The target is a ThiF family protein from Bacteroidales, possibly a single domain of it.

Target sequence: MNNQVNVMIAGADMGGLIASCALHYDFQNRLLQEDRFRISRLEKDTLTMEDVGQCDLSGVEYVVNATLHDTEASFAFDEKCKKQGIPVIHAVNFGKAAFLAVEKPKGYPFSEVKKRNSDEGSIEKHEEDSIEKNEDRIALDSWNADIFQRKLGKYISQYGMFWQKPVPWIDEAIKNYSEKSFPQLSIGAYIAAGYCVNILCRLAEGKEVKYFPKFYLSPLLEEV

Its site combines a helical stretch rich in aromatic residues (Tyr155, Tyr159, Phe162, Trp163), a polar segment running from Glu112 into a loop, and nearby Tyr108, Pro213 and Lys214. The binder, an 88-residue minibinder, meets it mainly through helices 1 and 4.

Starting binder: SEVYDEAAVQELAKQMQKLIALAEQGKLNNDKIDEAFDKMKQYVTNPQLMKNLEKLQKVIKKGDYDADELHALLFRFFYRNMDLMLVQ

Backbone model:
């Protein structure tokens, strides 16, 4: 099996750190192994629909989405990748911790994070590669990076309730969300980079990884 | 801020975990599904949640889900129906 993988990394700040980490991994291992990564970039933290339309995914095997998810375009980018059979690795900075999730093209969609816990109690399996309509569309003035992270935090909290494995620092941050939530610290970005490169290595080697709705969440060292 | 019916939340989570475990062991069948749903329904007072549970029960019995697919389906249901378990 060829251990080399073609990866597109979207995002400028944390995405740049992930790319650097992957390239540094290859530099350190070139004496013992062939290069692991062929990397292309979409170097923007806030995507537009034009960015999505112009993005060329030819030959790409995995995508890392390290954008802010502050616009509809970031979710549209995920859908474009999945329509071409490309798994998406989501990297999200929680300040001093990092969240990573691997989204299968035909699996449980990461866009579920946007949905309300509400009247749509229907459990119909989504049609593969179907981009459902306007109810998933982000309202212009009501969506931003902080709202995305709070919704993702709520997802993490409810997942913990389901498995009886609470994440107290997430639970507390959501409880007090009207104050500071999750600053984008370099600490979380470097943690995300390490996890992401490790996940990519496992995928390249044909080893098991967690797939969304499962995820990776780094521990918070300040948690008692 | 939000107060959930803890007994209902815990029982739904418990029974759904049991179904996932049975699927992992290759031991899931219609009798086990019916047993789990009967237990969950004992804790449900909201009419819409009851309707949603009955629909979910039928979907699971009709489908041929592996353990990972069942996990995704059950957690999606749990996640989407949390608001129907709030205490009035």
């Amino acid at each position: 099996m060829n251990n080399q993988v073609n990866v597109m990394i979207a995002g400028a700040d944390m995405g740049g750190l992930i790319a650097s980490c992957a390239l540094h991994y290859d530099f350190q291992n070139r004496l013992l192994q062939e290069d692991r990564f062929r990397i292309s970039r979409l170097e923007k933290d806030t995507l537009t629909m034009e960015d999505v339309g112009q993005c060329d995914l030819s030959g790409v095997e995995y995508v890392v989405n390290a954008t802010l998810h502050d616009t509809e375009a970031s979710f549209a980018f995920d859908e474009k990748c999945k329509k071409q059979g490309i798994p998406v690795i989501h990297a999200v900075n929680f300040g001093k911790a990092a969240f990573l999730a691997v989204e299968k093209p035909k699996g449980y969609p990461f866009s579920e994070v946007k949905k309300r816990n509400s009247d749509e109690g229907s459990i119909e399996k989504h049609e593969e590669d179907s981009i459902e309509k306007n109810e998933d569309r982000i309202a212009l003035d009501s969506w931003n990076a902080d709202i995305f992270q709070r919704k993702l935090g709520k997802y993490i909290s409810q997942y913990g309730m389901f498995w009886q494995k609470p994440v107290p620092w997430i639970d507390e941050a959501i409880k007090n969300y009207s104050e500071k939530s999750f600053p984008q610290l370099s600490i979380g970005a470097y943690i995300a980079a390490g996890y992401c490169v490790n996940i990519l290595c496992r995928l390249a080697e044909g080893k098991e990884v967690k797939y969304f709705p499962k995820f990776y969440l780094s521990p918070l060292l300040e948690e008692v | 801020s939000e107060v959930y019916d803890e007994a209902a939340v815990q029982e739904l989570a418990k029974q759904m975990q049991k179904l996932i475990a049975l699927a992992e062991q290759g031991k899931l069948n219609n009798d086990k599904i019916d047993e789990a749903f009967d237990k969950m329904k004992q804790y449900v007072t909201n009419p819409q949640l009851m309707k949603n549970l009955e629909k979910l029960q039928k979907v699971i019995k009709k489908g041929d889900y592996d353990a990972d697919e069942l996990h995704a389906l059950l957690f999606r249901f749990f996640y989407r129906n949390m608001d129907l378990m709030l205490v009035q």

Residues numbered above 100 are the target's, and all others are the binder's. Each variant is built on and compared with the baseline, the best design so far. All structures and binding effects here are computed, and only experiments could confirm them.

Would you expect Glu69Trp, Leu74His and Phe77Tyr, all in helix 4, to loosen the binder's hold?

Result: Yes, the predicted hold is far looser. Glu69 forms a salt bridge with target Lys125, Phe77 rests on Ile123, and Leu74 grazes Phe162. The variant has no reliable pose, so its contacts cannot explain the drop.

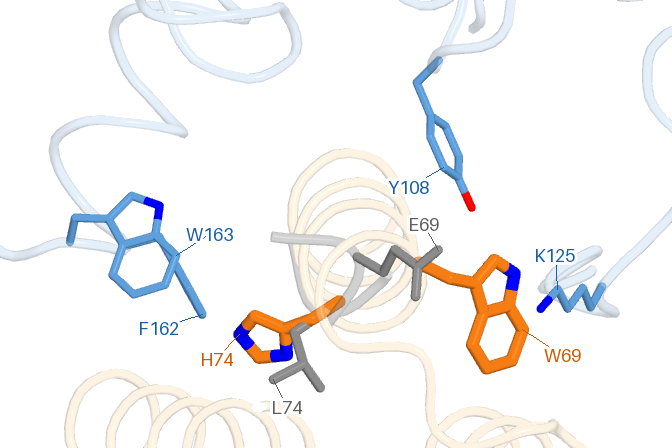
Glu69Trp and Leu74His near Lys125 and Phe162, with old side chains gray, new ones orange and target residues blue. These views use one predicted model apiece and draw its polar contacts as dashes; only those that persist from model to model count as bonds in the text.

Would Ala67Glu and Leu84Met, in helix 4, leave binding unaffected?

Result: No, predicted binding rises. Neither original residue has a steady contact, while Glu67 brushes target Lys214 and Met84 brushes Gly121. Binder Gln17 also gains a hydrogen bond to Gln164. These small changes do not clearly explain the gain. Both mutations enter the baseline.

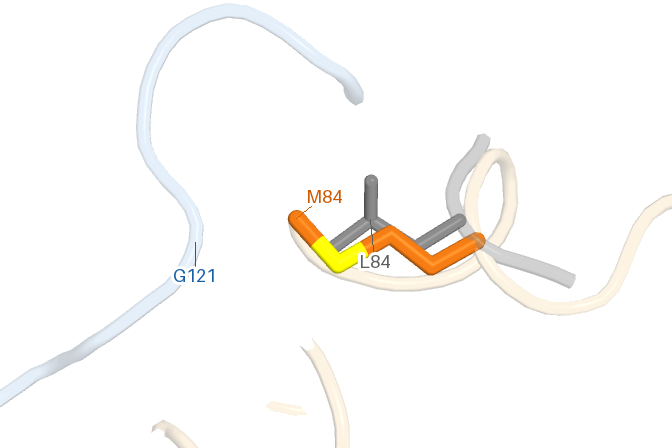
Leu84Met beside target Gly121.

Do Asn52Thr, His71Leu and Phe78Met leave the target bound more firmly?

Result: No, much less firmly in the prediction. In helix 3, Thr52 loses the hydrogen bond from Asn52 to the backbone of target Gly121. In helix 4, Leu71 gives up Tyr159 for Pro213, and Met78 keeps Phe162 but loses Met161. Removing two rings may weaken packing against this aromatic surface.

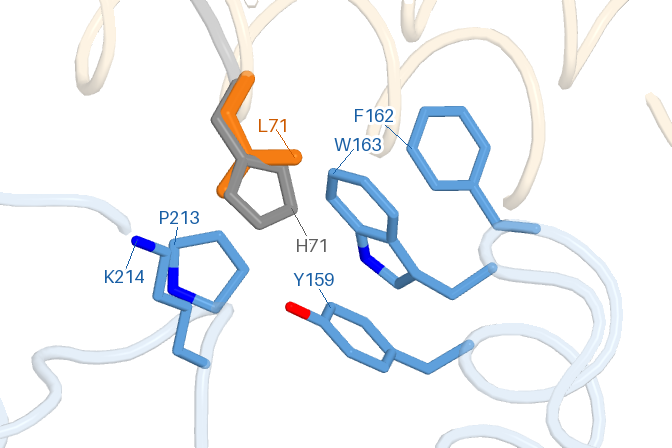
His71Leu among target Tyr159, Trp163, Pro213 and Lys214.

Up, down or flat: binding after Leu56Glu and Leu73Ala?

Result: Down, as modelled. Leu56 in helix 3 grazes target Ile123 and Leu73 in helix 4 packs against it, but neither replacement makes a steady contact. Binder Arg76 also loses its packing on Glu112. A charged group and a lone methyl probably make poor cover for the oily Ile123.

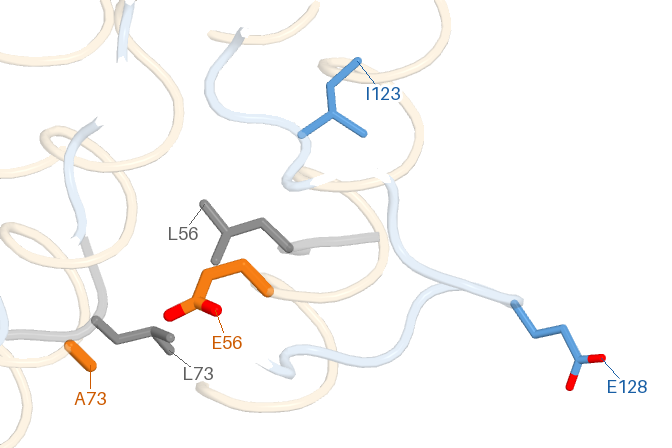
Leu73Ala and Leu56Glu near target Ile123 and Glu128.

Should the variant with Tyr79Gln, Arg80Asn and Asp83His, late in helix 4, bind worse than the baseline?

Result: Yes, far worse by prediction. Gln79 hydrogen-bonds to target Gln158 but loses the tyrosine's packing on Tyr155. Short, neutral Asn80 cannot replace the arginine's salt bridges to Glu112 and Glu120. Position 83 remains marginal, and the pose shifts. Lost ring packing and charge pairing are both plausible causes.

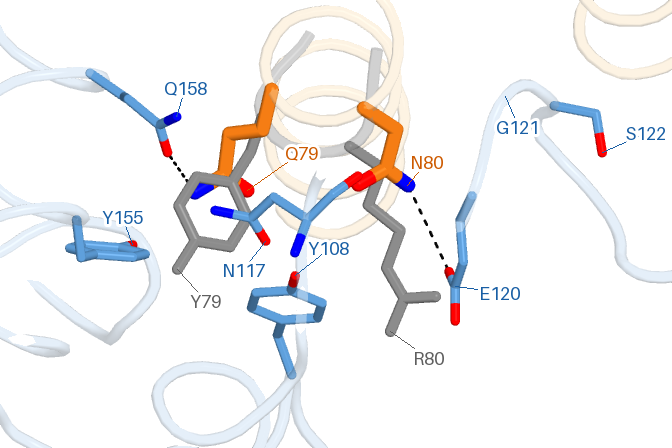
Tyr79Gln and Arg80Asn near target Glu120, Tyr155 and Gln158.

Would you expect Arg76Met and Phe78Arg to loosen the hold?

Result: Yes, the computed hold loosens greatly. Met76 still lies against target Tyr108 and Glu112 but cannot form the arginine's salt bridge. Arg78 keeps Phe162 and loses Met161. The pair removes a charge from beside an acid and adds one beside nonpolar residues, and either could be costly.

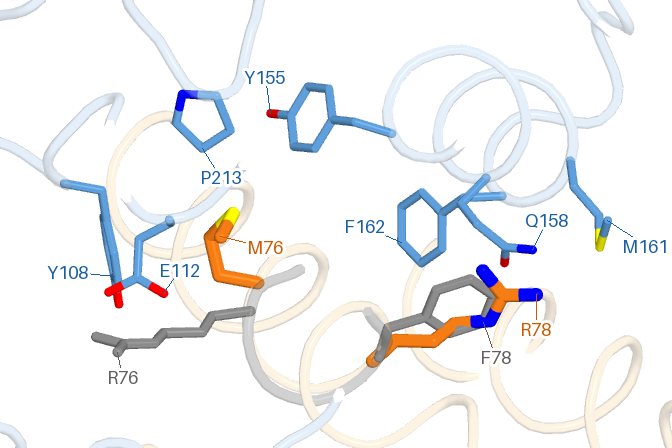
Arg76Met and Phe78Arg near target Tyr108, Glu112, Met161 and Phe162.

Is it true that Tyr4Asp and Tyr79Ser would leave binding unaffected?

Result: No, binding is predicted to drop. Tyr4, in the opening loop, packs against target Met161, whereas Asp4 has no steady partner. Ser79 hydrogen-bonds to Gln158 but cannot reach Tyr155, and binder Glu2 loses its salt bridge to Lys154. As with Gln79, hydrogen bonding seems a poor trade for a ring.

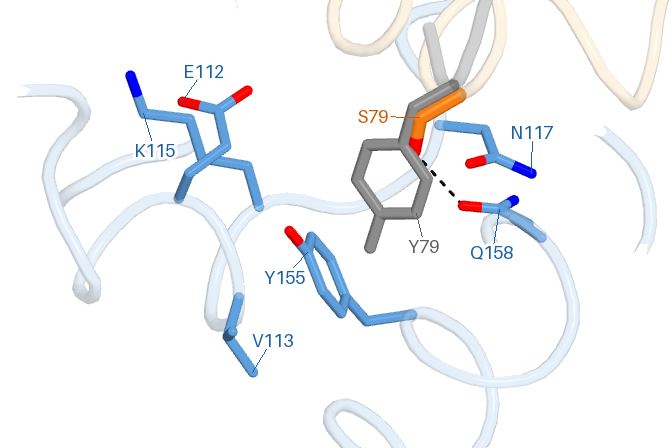
Tyr79Ser near target Tyr155 and Gln158.

With Lys55Glu and Arg76Lys, is the target held more firmly?

Result: No, less firmly in the model. Glu55, in helix 3, loses the lysine's light touch on target Ser122 and Glu124. Lys76 keeps the positive charge yet loses both the Glu112 salt bridge and the Ile123 contact. Arginine's longer reach and broad tip may matter here, although the charge reversal at 55 could contribute.

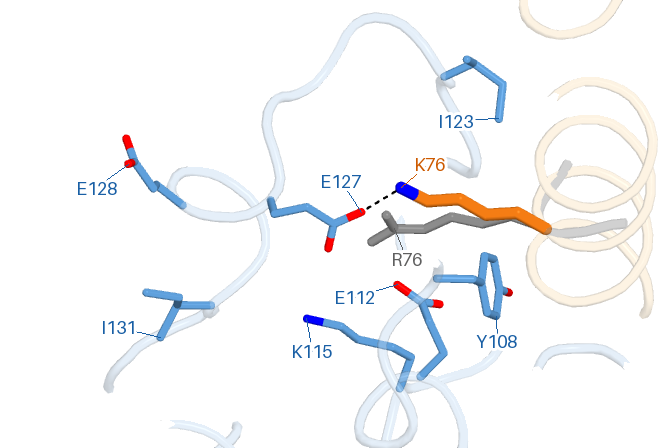
Arg76Lys near target Tyr108, Glu112 and Ile123.

Does His71Phe send binding up or down, or leave it flat?

Result: Up, by prediction. His71 packs against target Tyr159, Trp163 and Lys214. Phe71 retains these and adds Phe162 and Pro213, though binder Ile20 loses Trp163. A larger, nonpolar ring probably fills this aromatic hollow better than histidine or leucine. This mutation acts alone, so it earns the credit, and it joins the baseline.

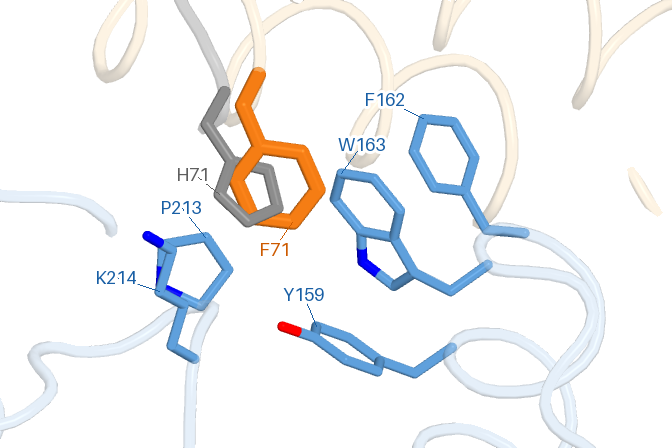
His71Phe among target Tyr159, Phe162, Trp163, Pro213 and Lys214.

Should Gln10Lys, Asn30Gln and Phe71His give a weaker binder than the baseline?

Result: Yes, it is predicted to be weaker. Position 10 in helix 1 only grazes target Gln164 either way, and position 30 in helix 2 has no steady contact. His71 hydrogen-bonds to Trp163 but surrenders Phe162 and Pro213. This mirrors the previous variant and again suggests that nonpolar packing outweighs that bond.

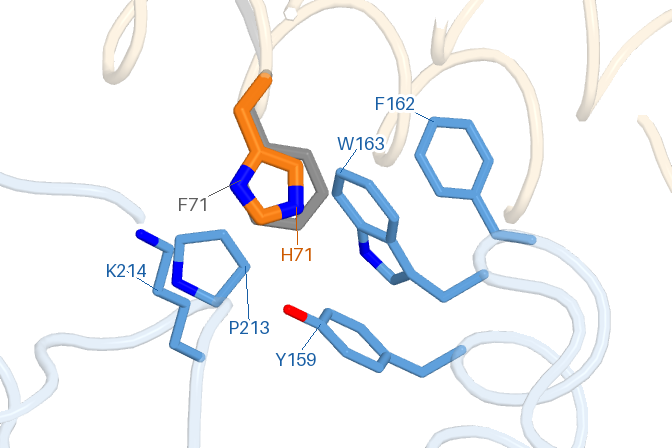
Phe71His among target Tyr159, Phe162, Trp163 and Pro213.

Would you expect Gln17Arg, Tyr79Trp and Met85Phe to loosen the hold?

Result: No, the predicted hold tightens. In helix 1, Arg17 keeps the glutamine's hydrogen bond to the backbone of target Phe162 and its packing on Trp163, and now also lies against Phe162 and Gln164, hydrogen-bonding to the latter. Trp79 keeps Tyr155 and Gln158, moves its hydrogen bond from the backbone of Val113 to that of Glu112, and trades packing on Glu112 and Lys115 for Val113, Arg116 and Lys154. Its broad ring, with its own hydrogen-bond donor, seems suited to bridging these two parts of the site. Position 85 has no steady contact before or after. Credit cannot be divided, and all three enter the baseline.

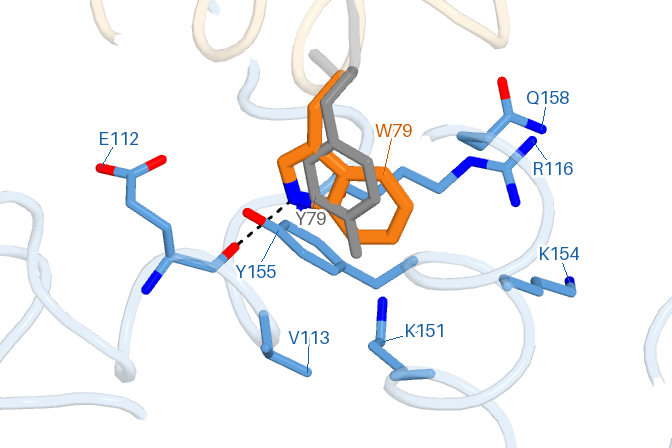
Tyr79Trp among target Glu112, Val113, Arg116, Lys154, Tyr155 and Gln158.

Would Glu2Arg, Asn52His and Arg76Tyr leave binding unaffected?

Result: No, computed binding falls. Glu2 pairs with target Arg116 and Lys154, whereas Arg2, now sharing their charge, makes no steady contact. Tyr76 reduces the Glu112 salt bridge to a hydrogen bond and loses Ile123. Position 52 stays peripheral, and the pose shifts. The broken charge pairs are the likely cost.

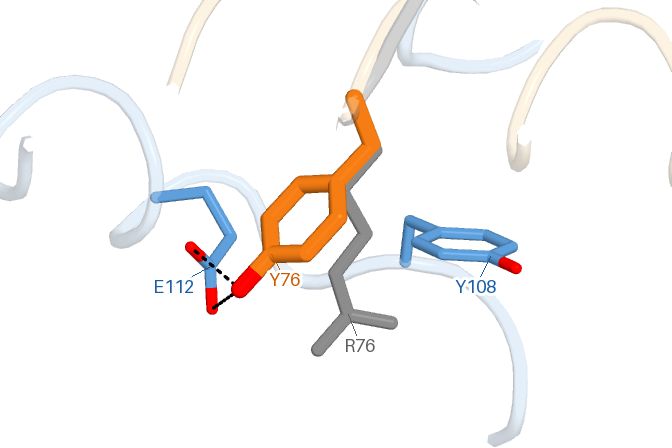
Arg76Tyr near target Tyr108 and Glu112, with the old binder laid onto the new pose.

Do Asn52Tyr, Leu74His and Phe75Leu bind the target more firmly than the baseline does?

Result: No, far less firmly, as modelled. Phe75, in the middle of helix 4, contacts target Tyr155, Gln158, Tyr159 and Phe162. Leu75 keeps only Tyr155 and picks up Tyr108. His74 now leans on Phe162, but binder Phe78 loses it, and Tyr52 has no steady contact. Leucine probably cannot span the surface that the ring covers.

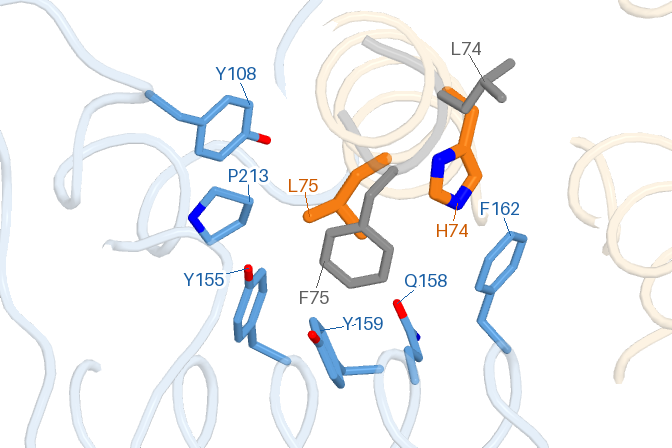
Phe75Leu and Leu74His near target Tyr108, Tyr155, Tyr159 and Phe162.

Up, down or flat: binding after Ile20Glu, Phe75Met and Arg80Lys?

Result: Sharply down, by prediction. In helix 1, Glu20 loses the isoleucine's packing on target Phe162 and Trp163. Met75 keeps Tyr155 and Tyr159 and adds Pro213, but loses Gln158 and Phe162. Lys80 misses the Glu112 salt bridge. The pose shifts, and binder Arg17 and Phe71 stop packing on Phe162 too. Uncovering that ring may explain much of the loss.

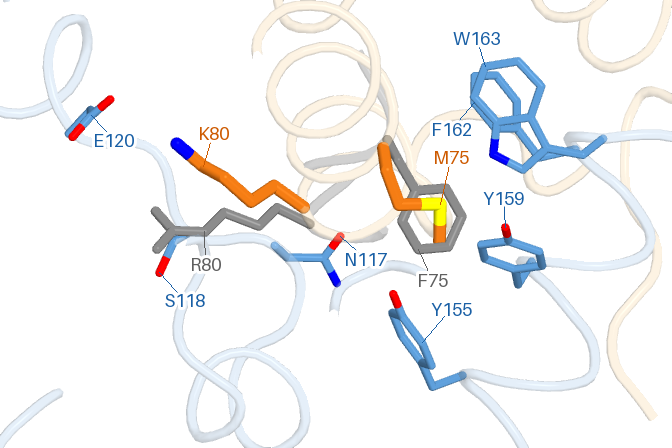
Phe75Met and Arg80Lys near target Glu120, Tyr155, Tyr159 and Phe162.

Should the variant with Gln10Lys and Leu73Ala bind worse than the baseline?

Result: No, predicted binding is about the same, and the baseline stays. Position 10 has no steady contact either way. Ala73 again loses target Ile123, and binder Glu2 loses Lys154, but new backbone hydrogen bonds from binder residues 79, 82 and 83 to Asn117 may compensate. Leu73 therefore looks dispensable here, hinting that Leu56Glu mattered more in the earlier pairing, though that baseline differed.

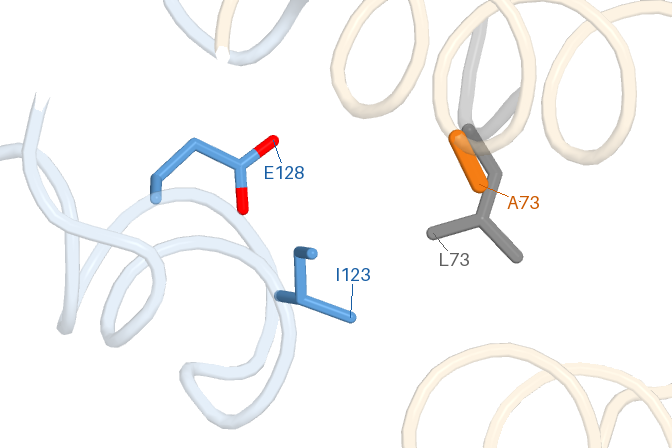
Leu73Ala near target Ile123 and Glu128.

Would you expect Asp68Phe, Phe71Leu and Arg76Tyr to loosen the hold?

Result: Yes, the modelled hold loosens. Phe68 exchanges the salt bridge with target Lys214 for packing on Tyr108, Pro213 and Lys214. Leu71 retains only Trp163. Tyr76 reaches Phe212 and Pro213 but loses Ile123 and the Glu112 salt bridge, and the pose shifts. The new ring contacts apparently cannot repay the lost charge pairs and emptier hollow.

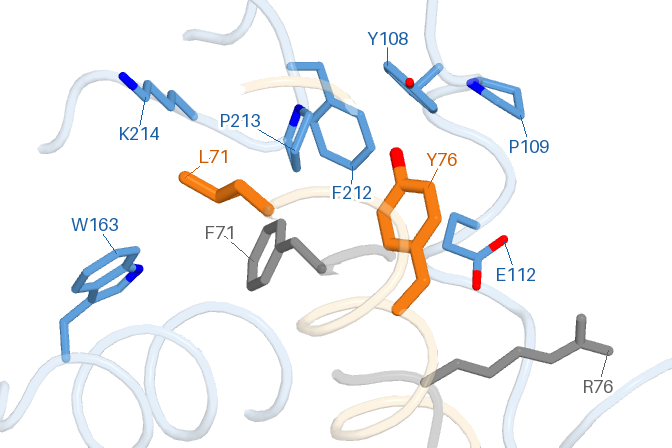
Arg76Tyr and Phe71Leu near target Tyr108, Glu112, Trp163 and Pro213.

The best design carries Gln17Arg, Ala67Glu, His71Phe, Tyr79Trp, Leu84Met and Met85Phe. It is predicted to bind far better than the start, with a confidently modelled interface.

Final binder: SEVYDEAAVQELAKQMRKLIALAEQGKLNNDKIDEAFDKMKQYVTNPQLMKNLEKLQKVIKKGDYDEDELFALLFRFFWRNMDMFLVQ

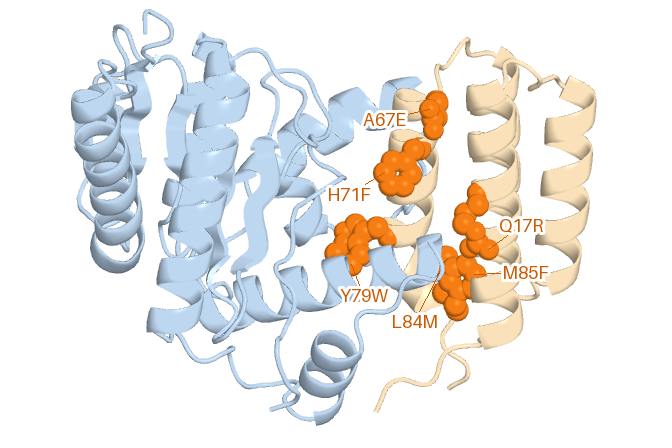
The final complex, with the target pale blue, the binder pale orange and side chains that differ from the start as orange spheres.

The predictions favor an aromatic core on helix 4: Phe71, Phe75 and Phe78 against the target's surface from Tyr155 to Trp163, and Trp79 reaching across to Val113 and Arg116. From helix 1, they favor nonpolar Ala13, Met16 and Ile20 around Phe162, with Arg17 supplying hydrogen bonds. Only the preference for Phe71 over histidine is isolated by a single mutation, and the rest is inferred from contacts and combined changes.

Around that core, they favor matched charges: Arg76 and Arg80 for target Glu112, Glu2 for Arg116 and Lys154, Asp83 for Arg116, and Asp68 for Lys214. They argue against shrinking the core rings, putting charges at positions 20, 56 or 78, reversing the charge at position 2, and replacing either Arg76 or Arg80, even with lysine.